# An antibody Fv against an Actinomadura acyl carrier protein

A glutamate sits on a short loop just past one of the target's helices, where the antibody meets it with a serine, a histidine and an arginine. The target is an acyl carrier protein from Actinomadura, possibly one domain of it. All structures and outcomes here come from a structural model and are unverified predictions.

Target sequence: MQEHTRQRPTSEALRAMVAEIMEIDVGEVTPEASFPTDLGMDSLQKTAVVVAMEQRFGVTLAPEQAAEARSVDDLLRLVGGEV

Starting Fv: VH: EVQLVESGGGLVQPGGSLRLSCAASGFSIKYYSIHWVRQSPGKGLEWVARIMLQYGLIRYADSVKGRFTISADTSKNTAYLQMNSLRAEDTAIYYCSRIRRRIYGTTDYWGQGTLVTVSS VL: DIQMTQSPILLSASVGDRVTITCRASQDIGKRLAWYQQRTNGSPRLLIYSASNLQSGVPSRFSGSRSGTDFTLTISSLQPEDEADYYCQQRKLARLTFGAGTKVEIK

Structure prediction before any mutation:
Amino acid sequence: MQEHTRQRPTSEALRAMVAEIMEIDVGEVTPEASFPTDLGMDSLQKTAVVVAMEQRFGVTLAPEQAAEARSVDDLLRLVGGEV
Amino acid sequence: EVQLVESGGGLVQPGGSLRLSCAASGFSIKYYSIHWVRQSPGKGLEWVARIMLQYGLIRYADSVKGRFTISADTSKNTAYLQMNSLRAEDTAIYYCSRIRRRIYGTTDYWGQGTLVTVSS
Amino acid sequence: DIQMTQSPILLSASVGDRVTITCRASQDIGKRLAWYQQRTNGSPRLLIYSASNLQSGVPSRFSGSRSGTDFTLTISSLQPEDEADYYCQQRKLARLTFGAGTKVEIK
């Protein structure tokens, strides 16, 4: 019997990933920072964040939920808040 | 040791094409942004394009969009700039540069540059 | 695109002088401004990132500051080796832009 351990993303890991994609200092990527307004993230960069999050952490985001997410906190709620 | 070596520059007529290469060593281009930046005597430094292979992200300056194509080959650890429909104002030294991928502040590495001259 | 208006175009100063170069962004870029030095026949070299942070190995006589969309590079006491061209670069948008440059000459 093989057990798969899903790696749940942390705020720190998502912030680092966003900083890589945006090519900015991680200190600018606060958990509440708005992707479009605070970070200047465009739609291609956001798609890259969502795809990388799904691949790196083994999660699946509904396209509508991903489109509505505007911060690291929003993304964390989607993966941790399966309500 | 990190190195970037540009090649493929030369003299070309207006409307012509050239392909520049940026051979990287000491790191994998898969995990870093590779930028092309050009410098002309009258205009100073001008950013041209960026590729971020790991994330599939490509960007161009407005002045070259539709004429230049940035690409990369991880098996050769080399980035490319295909330049089509060349104009006199494209005459410049073309540098490739690596932006640090990590979450700390930026640290750049730059090649020596390769000269492109577009002249009748 | 974000335009970076850099001034002066040419600055002539003596060794020991305080030198100030300015750069204005056409829109708010937060702190996402870098300063580069390029000596004659050299490649560009990063001096300052995030508006005010010194890159490792850069002398402490260099400093950067921000007021709104106005950014300043200061050399507190100009040295002979500081003779170079200086460029600002915005890093807010994925499509990066440089200022036109400032040539600093030693009298």
């Amino acid at each position: 019997m093989q057990e798969h351990t899903r790696q749940r993303p942390t705020s720190e890991a998502l912030r680092a990933m966003v900083a890589e994609i945006m090519e900015i200092d991680v200190g600018e990527v606060t958990p509440e920072a708005s992707f479009p307004t605070d970070l200047g993230m465009d739609s291609l960069q956001k798609t890259a964040v969502v795809v990388a999050m799904e691949q790196r952490f083994g999660v699946t985001l509904a396209p509508e939920q991903a489109a509505e997410a505007r911060s690291v906190d929003d993304l964390l709620r989607l993966v941790g808040g399966e309500v | 040791e990190v190195q970037l070596v540009e090649s493929g520059g030369g003299l070309v007529q207006p409307g012509g094409s050239l392909r520049l290469s940026c051979a990287a060593s000491g790191f994998s281009i898969k995990y870093y942004s590779i930028h092309w930046v050009r410098q002309s005597p009258g205009k100073g430094l001008e950013w041209v394009a960026r590729i971020m292979l790991q994330y599939g992200l490509i960007r161009y300056a407005d002045s070259v969009k539709g004429r230049f194509t940035i690409s990369a080959d991880t098996s050769k650890n080399t980035a490319y700039l295909q330049m089509n429909s060349l104009r006199a104002e494209d005459t410049a030294i073309y540098y490739c540069s690596r932006i640090r991928r990590r979450i700390y502040g930026t640290t750049d590495y730059w090649g020596q540059g390769t000269l492109v001259t577009v002249s009748s | 695109d974000i335009q970076m208006t850099q001034s002066p175009i040419l600055l002539s100063a003596s060794v020991g002088d305080r030198v100030t170069i300015t750069c204005r962004a056409s829109q708010d870029i937060g702190k996402r401004l870098a300063w580069y030095q390029q000596r004659t026949n050299g490649s560009p070299r990063l001096l300052i990132y995030s508006a005010s942070n010194l890159q490792s190995g850069v002398p402490s006589r260099f400093s950067g500051s921000r007021s709104g969309t106005d950014f300043t590079l200061t050399i507190s006491s100009l040295q002979p080796e500081d003779e170079a061209d200086y460029y600002c670069q915005q890093r807010k948008l994925a499509r990066l832009t440089f200022g036109a440059g400032t040539k600093v000459e030693i009298k």

That glutamate is target Glu23. Binder residues are marked HC (heavy chain) or LC (light chain) and numbered sequentially along each chain. Each design is compared with the template, the best design so far, which is initially the starting Fv.

## The acidic rim and the helical face

The predicted binding outcome for HC Gln54Trp + LC Arg32Met, relative to the template, is a loss. LC Arg32, in CDR-L1, lies against target Ile24, Glu28 and Leu39, forms a salt bridge with Glu28 and hydrogen-bonds to the backbone of Asp38 and Leu39. Methionine only grazes Asp38. In CDR-H2, HC Trp54 brushes target Glu20 and Arg56, adding little to the glutamine's faint contact. Either change could be responsible.

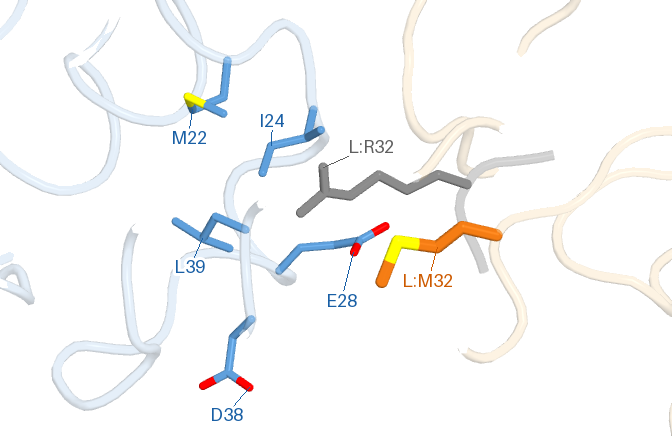
LC Arg32Met beside target Ile24, Glu28, Asp38 and Leu39, with the old side chain gray, the new one orange and the target's residues blue. These views use one predicted model apiece and draw its polar contacts as dashes; some don't hold up in repeat predictions, and the text doesn't count them.

Adding HC Leu57Trp + LC Leu93Gln is expected to make binding far weaker, and the model cannot place the binder with confidence. HC Leu57, in CDR-H2, rests on target Leu44, Gln45 and Ala48, a helical patch where tryptophan may be too bulky. LC Leu93, in CDR-L3, only skims target Gly40, so it is the less likely cause.

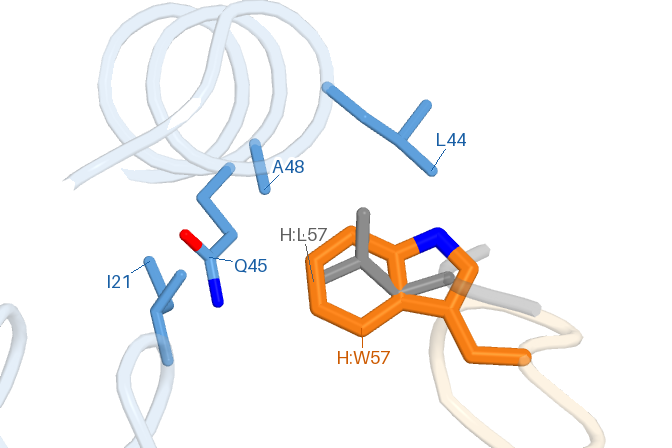
HC Leu57Trp with target Ile21, Leu44, Gln45 and Ala48.

Were the binder to take on HC Tyr55Asp + HC Arg101Lys, the modelled result would be a large loss of binding, with no reliable pose. HC Tyr55, in CDR-H2, hydrogen-bonds to target Glu20 and Arg56 while its ring covers Glu20, Ile21 and Ala52. Aspartate removes the ring and brings negative charge toward Glu20. This probably matters more than the conservative swap at HC Arg101, a CDR-H3 residue with no steady contact here.

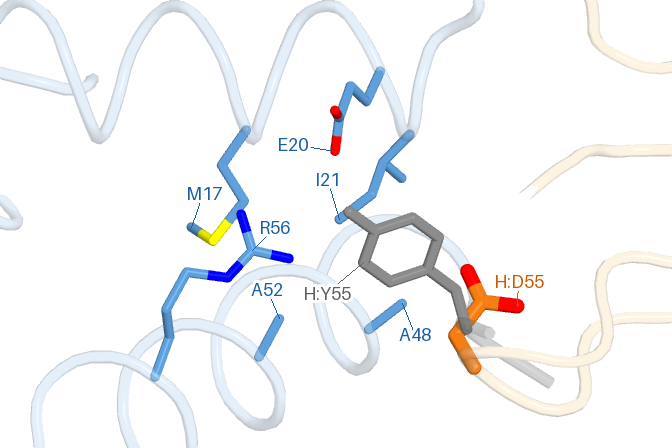
HC Tyr55Asp laid onto the template's pose, near target Glu20, Ile21, Ala52 and Arg56.

## The loop around target Glu23

Predicted binding, given LC Ser50Lys + LC Arg91Gly, stays about level, and the template is kept. The old residues, in CDR-L2 and CDR-L3, just reach target Asp25 and Ile24, and neither replacement makes a lasting contact. HC Arg102 and HC Tyr104 gain backbone hydrogen bonds to target Asp25 and Glu23, respectively. These may offset the loss of HC His35's bond to Glu23 and LC Arg32's packing on Ile24 and Glu28.

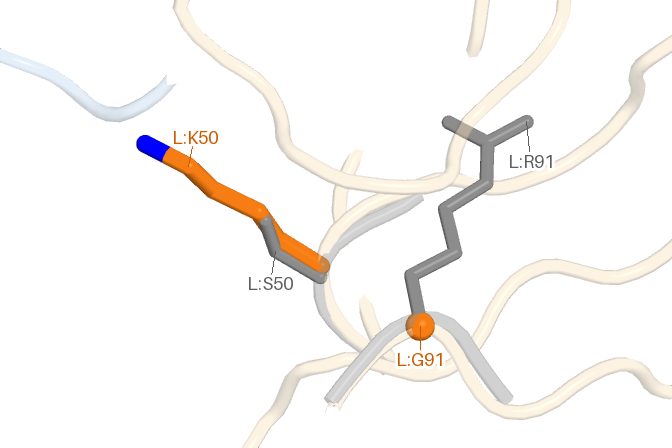
LC Ser50Lys + LC Arg91Gly with the old binder laid onto the new pose, where no target residue is close enough to draw.

For HC Ser33Lys + HC Ile103Met, the computed binding outcome against the template is a large loss, and the pose is uncertain. HC Ser33, in CDR-H1, hydrogen-bonds to target Glu23. Lysine offers a complementary charge but may be too long for a spot that serine already reaches. The other change alters HC Ile103, which leans on target Val26 from CDR-H3.

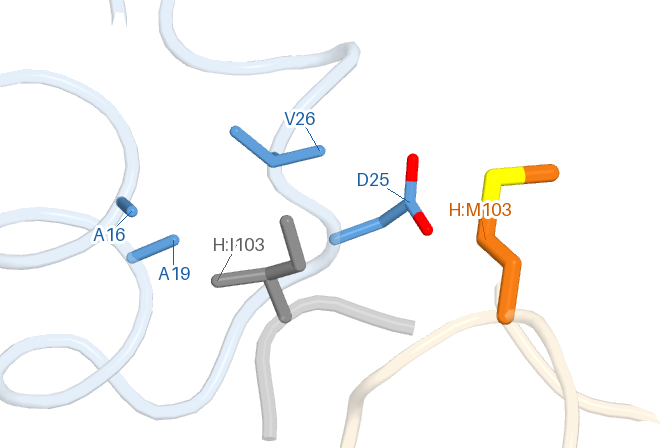
HC Ile103Met laid onto the template's pose, near target Ala19, Asp25 and Val26.

Adding HC Ser33Lys + HC Ile103Asp is also predicted to make binding far weaker, again without a dependable pose. Aspartate is a poor chemical match for target Val26, but the outcome is the same as with nonpolar methionine. The shared HC Lys33 is therefore the simpler explanation, although a need for isoleucine at HC 103 is not ruled out.

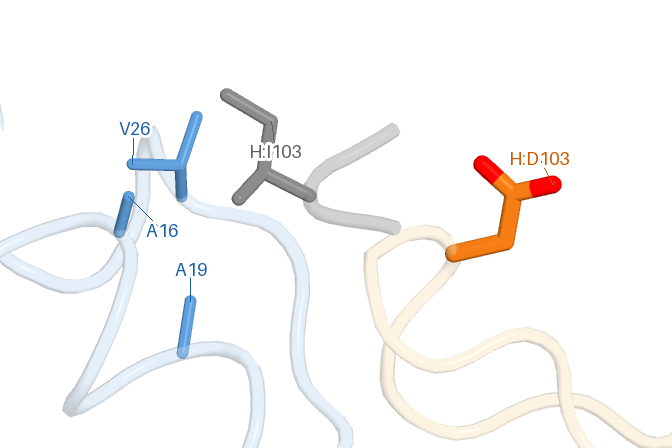
HC Ile103Asp laid onto the template's pose, near target Ala16, Ala19 and Val26.

With HC Ser33Thr + HC Gln54Trp, the predicted result would be a large loss of binding. Threonine touches target Glu23 but lacks serine's hydrogen bond, perhaps because its methyl group disturbs the geometry. HC Trp54 lies against target Met1. HC His35 also loses its bond to Glu23, HC Tyr55 leaves target Ala52, and LC Arg32 releases the backbone of target Asp38. Both designs containing HC Trp54 fare poorly, so it may share the blame.

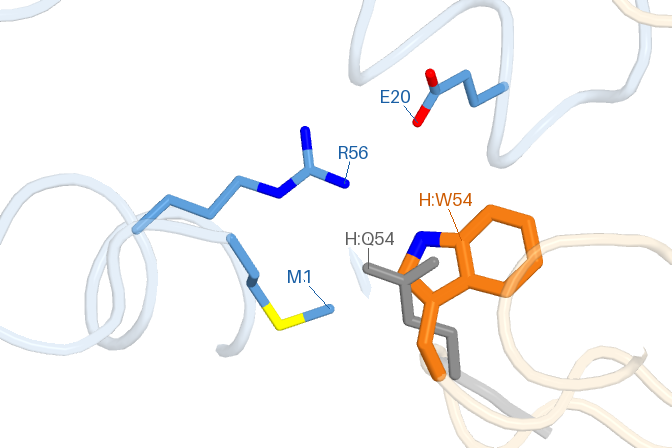
HC Gln54Trp with target Met1, Glu20 and Arg56.

## CDR-H2 and the flanking loops

Modelled binding, given HC Leu57His + LC Ser50Asn, drops steeply, and no trustworthy pose emerges. Histidine puts a flat, polar ring where leucine fits against target Leu44, Gln45 and Ala48. LC Ser50 hardly reaches target Asp25 and has already been replaced in a level design, so suspicion falls on HC 57.

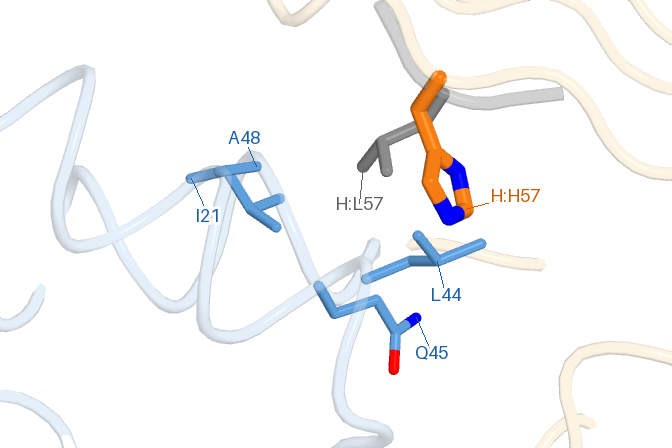
HC Leu57His laid onto the template's pose, near target Ile21, Leu44, Gln45 and Ala48.

The predicted binding outcome for HC Tyr104Lys + LC Arg32Glu is roughly a wash, so the template stands. HC 104 loses its faint touch on target Asp25. LC Glu32 gives up the arginine's network and sits near target Glu28, a like charge. HC Arg101 gains a hydrogen bond to the backbone of target Met22, while HC His35 loses its bond to Glu23. The contacts do not explain the level result, which suggests that LC Arg32 is less essential than it looks.

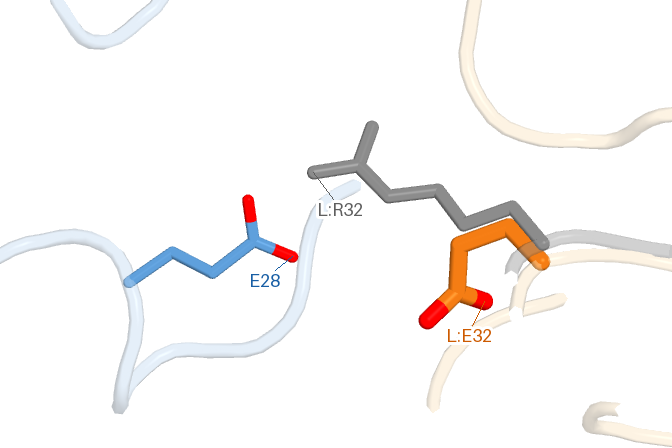
LC Arg32Glu beside target Glu28, with the old binder laid onto the new pose.

Adding HC Leu57Glu + LC Arg32Ile is expected to make binding much weaker, and leaves the binder's placement in doubt. Isoleucine cannot reproduce the polar contacts of LC Arg32, but that position has just tolerated a charge reversal. The likelier problem is a carboxylate at HC 57, against the largely nonpolar patch around target Leu44 and Ala48.

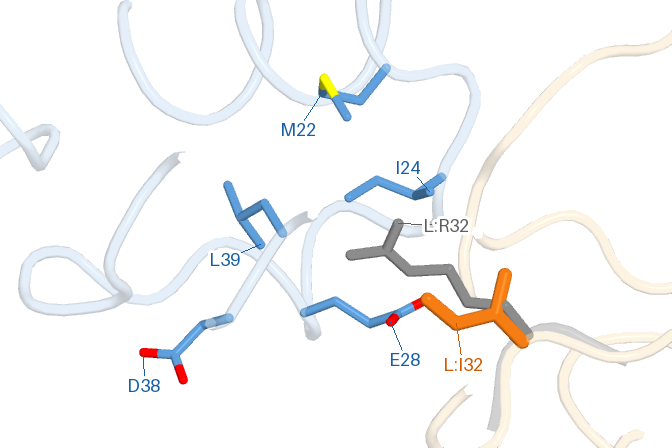
LC Arg32Ile laid onto the template's pose, near target Ile24, Glu28, Asp38 and Leu39.

Were the binder to take on HC Gln54Lys + HC Arg100Asp, the computed result would be an improvement in binding. Where glutamine only brushes target Arg56, HC Lys54 lies along target Glu20 and forms a salt bridge with it, despite Arg56's nearby positive charge. HC 100 has no steady contact before or after, yet its loop, CDR-H3, engages more closely. HC Arg101 meets target Glu23, HC Tyr104 settles on Asp25, and HC Gly105 bonds backbone to backbone with Glu23, though HC His35 loses its bond there. Either change may contribute, and both enter the template.

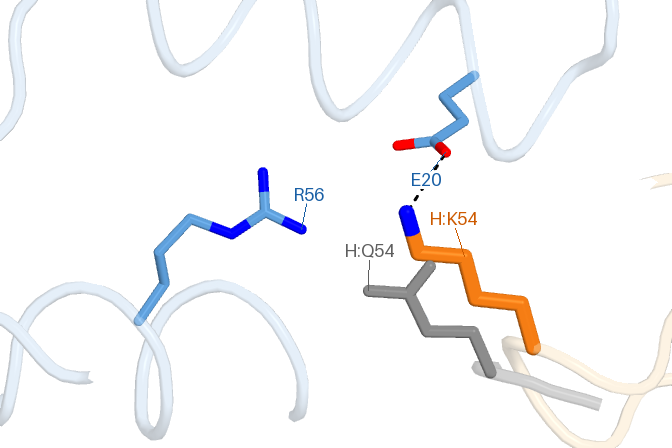
HC Gln54Lys with target Glu20 and Arg56.

Predicted binding, given HC Tyr31Phe + HC Tyr104Phe, stays about level, and neither change is kept. Each removes a hydroxyl group. HC 31, in CDR-H1, has no steady target contact in either form, and HC Phe104 rests on target Asp25 as the tyrosine does. Neither hydroxyl appears to matter much.

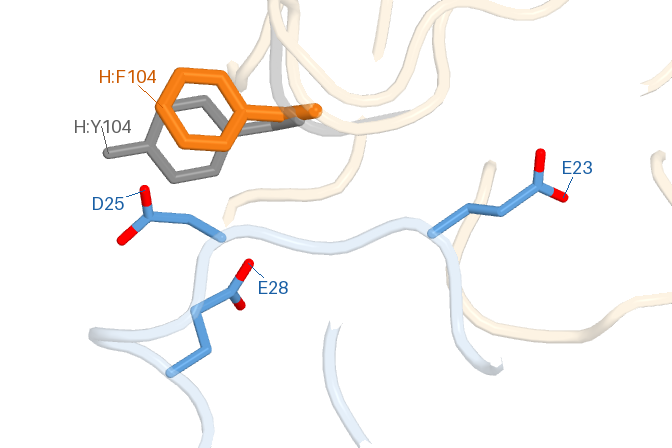
HC Tyr104Phe with target Glu23, Asp25 and Glu28.

## CDR-L3 and its neighbors

Against the template, the modelled binding outcome for HC Tyr31Val + LC Lys92Thr is a loss. LC Lys92, in CDR-L3, stretches over target Leu39 and Gly40 and hydrogen-bonds to the backbone of Thr37. The shorter threonine keeps none of this. LC Arg32 also loses target Leu39, and HC Arg59 comes off Leu44, although LC Arg91 gains a salt bridge to Glu23. Since HC 31 still makes no contact, lost coverage at LC 92 is the more plausible cause.

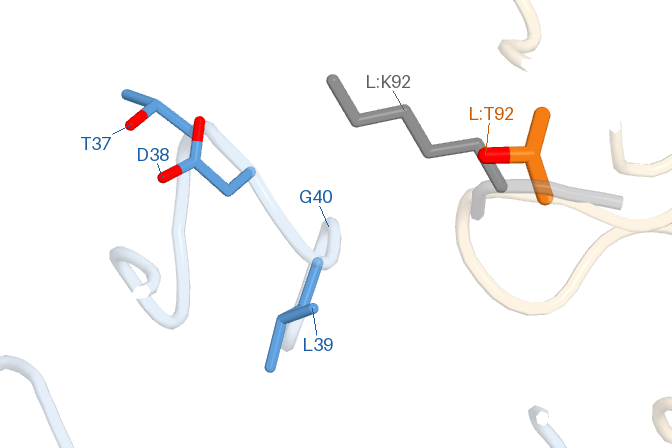
LC Lys92Thr with target Thr37, Asp38, Leu39 and Gly40.

Adding HC Leu57Gln + LC Ala94Arg is predicted to make binding far weaker. LC Arg94 turns a glancing contact with target Asp42 into a salt bridge, but HC Gln57 keeps only Ala48 from leucine's patch. HC Arg101 slips off target Glu23, and LC Arg32 and LC Lys92 lose bonds to the backbone of Asp38 and Thr37, respectively. The new charge pair apparently cannot make up for the lost packing, and the large arginine may itself disturb the fit.

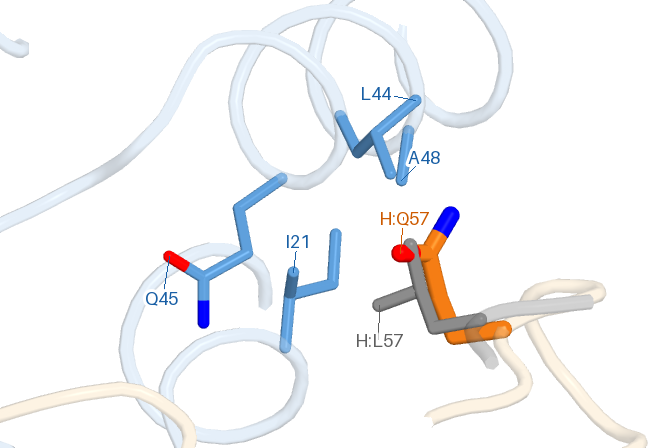
HC Leu57Gln with target Ile21, Leu44, Gln45 and Ala48.

If the binder took on HC Tyr104His + LC Ala94Gly, the expected result would be a loss of binding. Histidine still rests on target Asp25, while glycine gives up a slight touch on Asp42 and only skims Gln45. More happens elsewhere: HC Arg59 comes off target Leu44, and HC Arg101 and HC Gly105 lose their contacts with Glu23, whose backbone gains a bond from LC Arg91. The loops may be seated less well, but the contacts do not show which change is responsible.

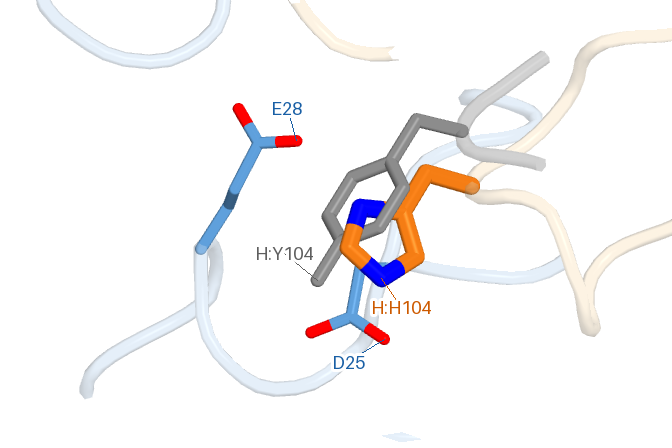
HC Tyr104His with target Asp25 and Glu28.

Computed binding, given LC Gly30Lys + LC Lys92Phe, rises. In CDR-L1, LC Lys30 reaches target Asp38 and forms a salt bridge where glycine has no contact. LC Phe92 gives up the bond to target Thr37 but spreads its ring over Asp38, Leu39 and Gly40, suggesting that coverage matters more here than that bond. HC Ser33 adds a backbone hydrogen bond to target Glu23, and HC Arg101 shifts from Glu20 and Glu23 toward Met22 and Ile24. HC Gly105 loses its bond to Glu23. The pair shares the credit and joins the template.

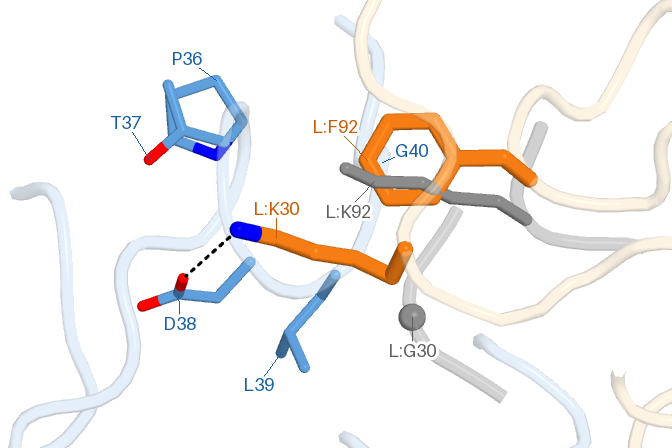
LC Lys92Phe + LC Gly30Lys with target Thr37, Asp38, Leu39 and Gly40.

## The center of the site and its edges

The predicted binding outcome for HC Ser33Gly + LC Phe92Tyr, compared with the template, is a large loss. Glycine keeps none of serine's hydrogen bonding to target Glu23. Tyrosine holds only Gly40 from the phenylalanine's patch, perhaps because its hydroxyl displaces the ring. HC Arg101 trades target Met22 and Ile24 for a salt bridge to Glu20, HC Leu57 leaves Gln45, and HC Tyr55 regains Ala52. Both changed positions lose contacts, so both may contribute.

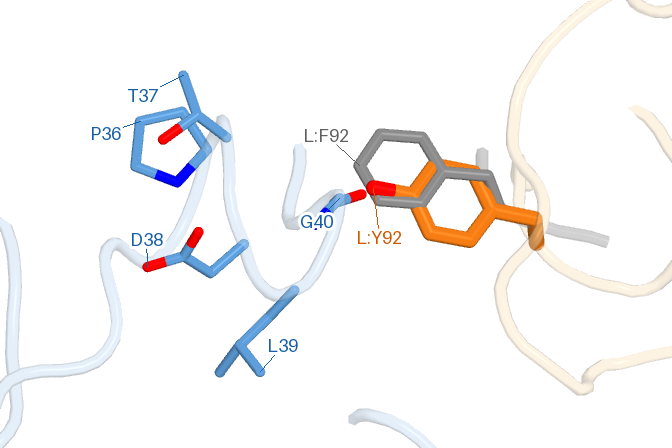
LC Phe92Tyr with target Thr37, Asp38, Leu39 and Gly40.

Adding HC Met52Phe + HC Arg101Glu is expected to make binding tighter. In CDR-H2, HC Phe52 covers target Ile21 as well as Glu23, whereas methionine in this template reaches only Glu23. HC Glu101 replaces the arginine's contacts with target Met22, Ile24 and Leu39 by backbone-to-backbone hydrogen bonds with Glu23 and Asp25. HC Arg102 moves from Asp25 to form a salt bridge with Glu23. In exchange, HC Asp100 ends up near Glu23's like charge, HC Ile103 loses a backbone bond to Asp25, and HC Lys54 no longer packs against Glu20. Broader packing and a reseated CDR-H3 could both help, and both changes are kept.

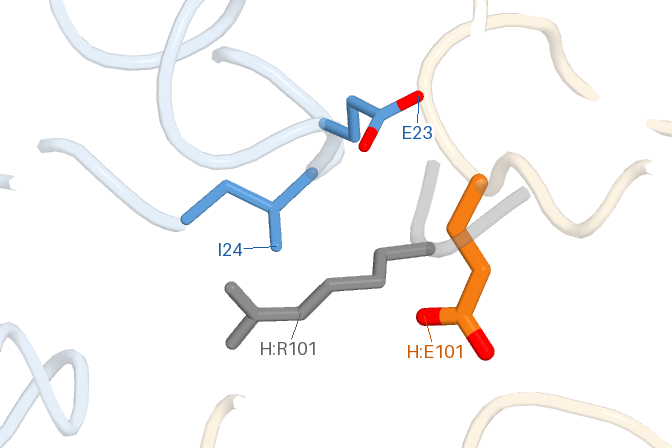
HC Arg101Glu beside target Glu23 and Ile24, with the old binder laid onto the new pose.

## What this target wants

The best design carries HC Met52Phe + Gln54Lys + Arg100Asp + Arg101Glu and LC Gly30Lys + Lys92Phe. Its predicted binding is far better than that of the starting Fv, and its interface is modelled with confidence.

Final Fv: VH: EVQLVESGGGLVQPGGSLRLSCAASGFSIKYYSIHWVRQSPGKGLEWVARIFLKYGLIRYADSVKGRFTISADTSKNTAYLQMNSLRAEDTAIYYCSRIDERIYGTTDYWGQGTLVTVSS VL: DIQMTQSPILLSASVGDRVTITCRASQDIKKRLAWYQQRTNGSPRLLIYSASNLQSGVPSRFSGSRSGTDFTLTISSLQPEDEADYYCQQRFLARLTFGAGTKVEIK

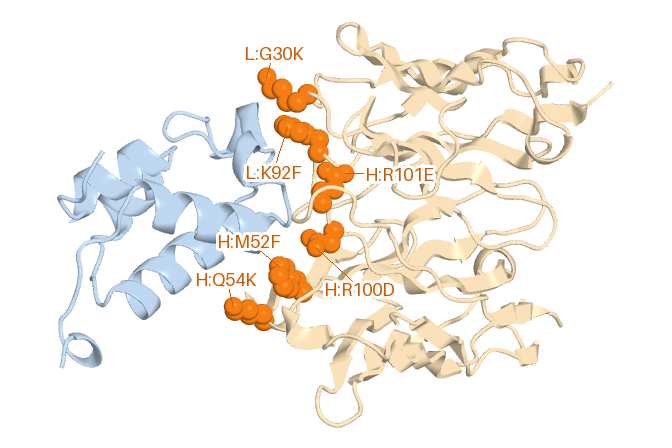
The final complex, with the target pale blue, the binder pale orange and the side chains that differ from the start as orange spheres.

The predictions favor a binder centered on target Glu23, with a small hydrogen-bonding serine at HC 33, arginines at HC 50 and HC 102, and phenylalanine at HC 52 extending onto target Ile21. On the helices, they favor tyrosine at HC 55, spanning target Glu20 and Arg56, and leucine at HC 57, against Leu44, Gln45 and Ala48. Phenylalanine at LC 92 suits the stretch from target Asp38 to Gly40.

Positive charge is favored where it meets a specific acid: HC Lys54 with target Glu20, HC Arg59 with Asp42, and LC Lys30 with Asp38. More positive charge is not always better, since the best design replaces the arginines at HC 100 and HC 101 with acids, and HC Glu101 engages the target through its backbone.

The predictions argue against lysine, threonine or glycine at HC 33, bulky or polar replacements at HC 57, and aspartate at HC 55. Tryptophan at HC 54 and threonine or tyrosine at LC 92 also appear only in designs with weaker predicted binding. Because every change comes paired with another, these preferences for single positions remain inferences.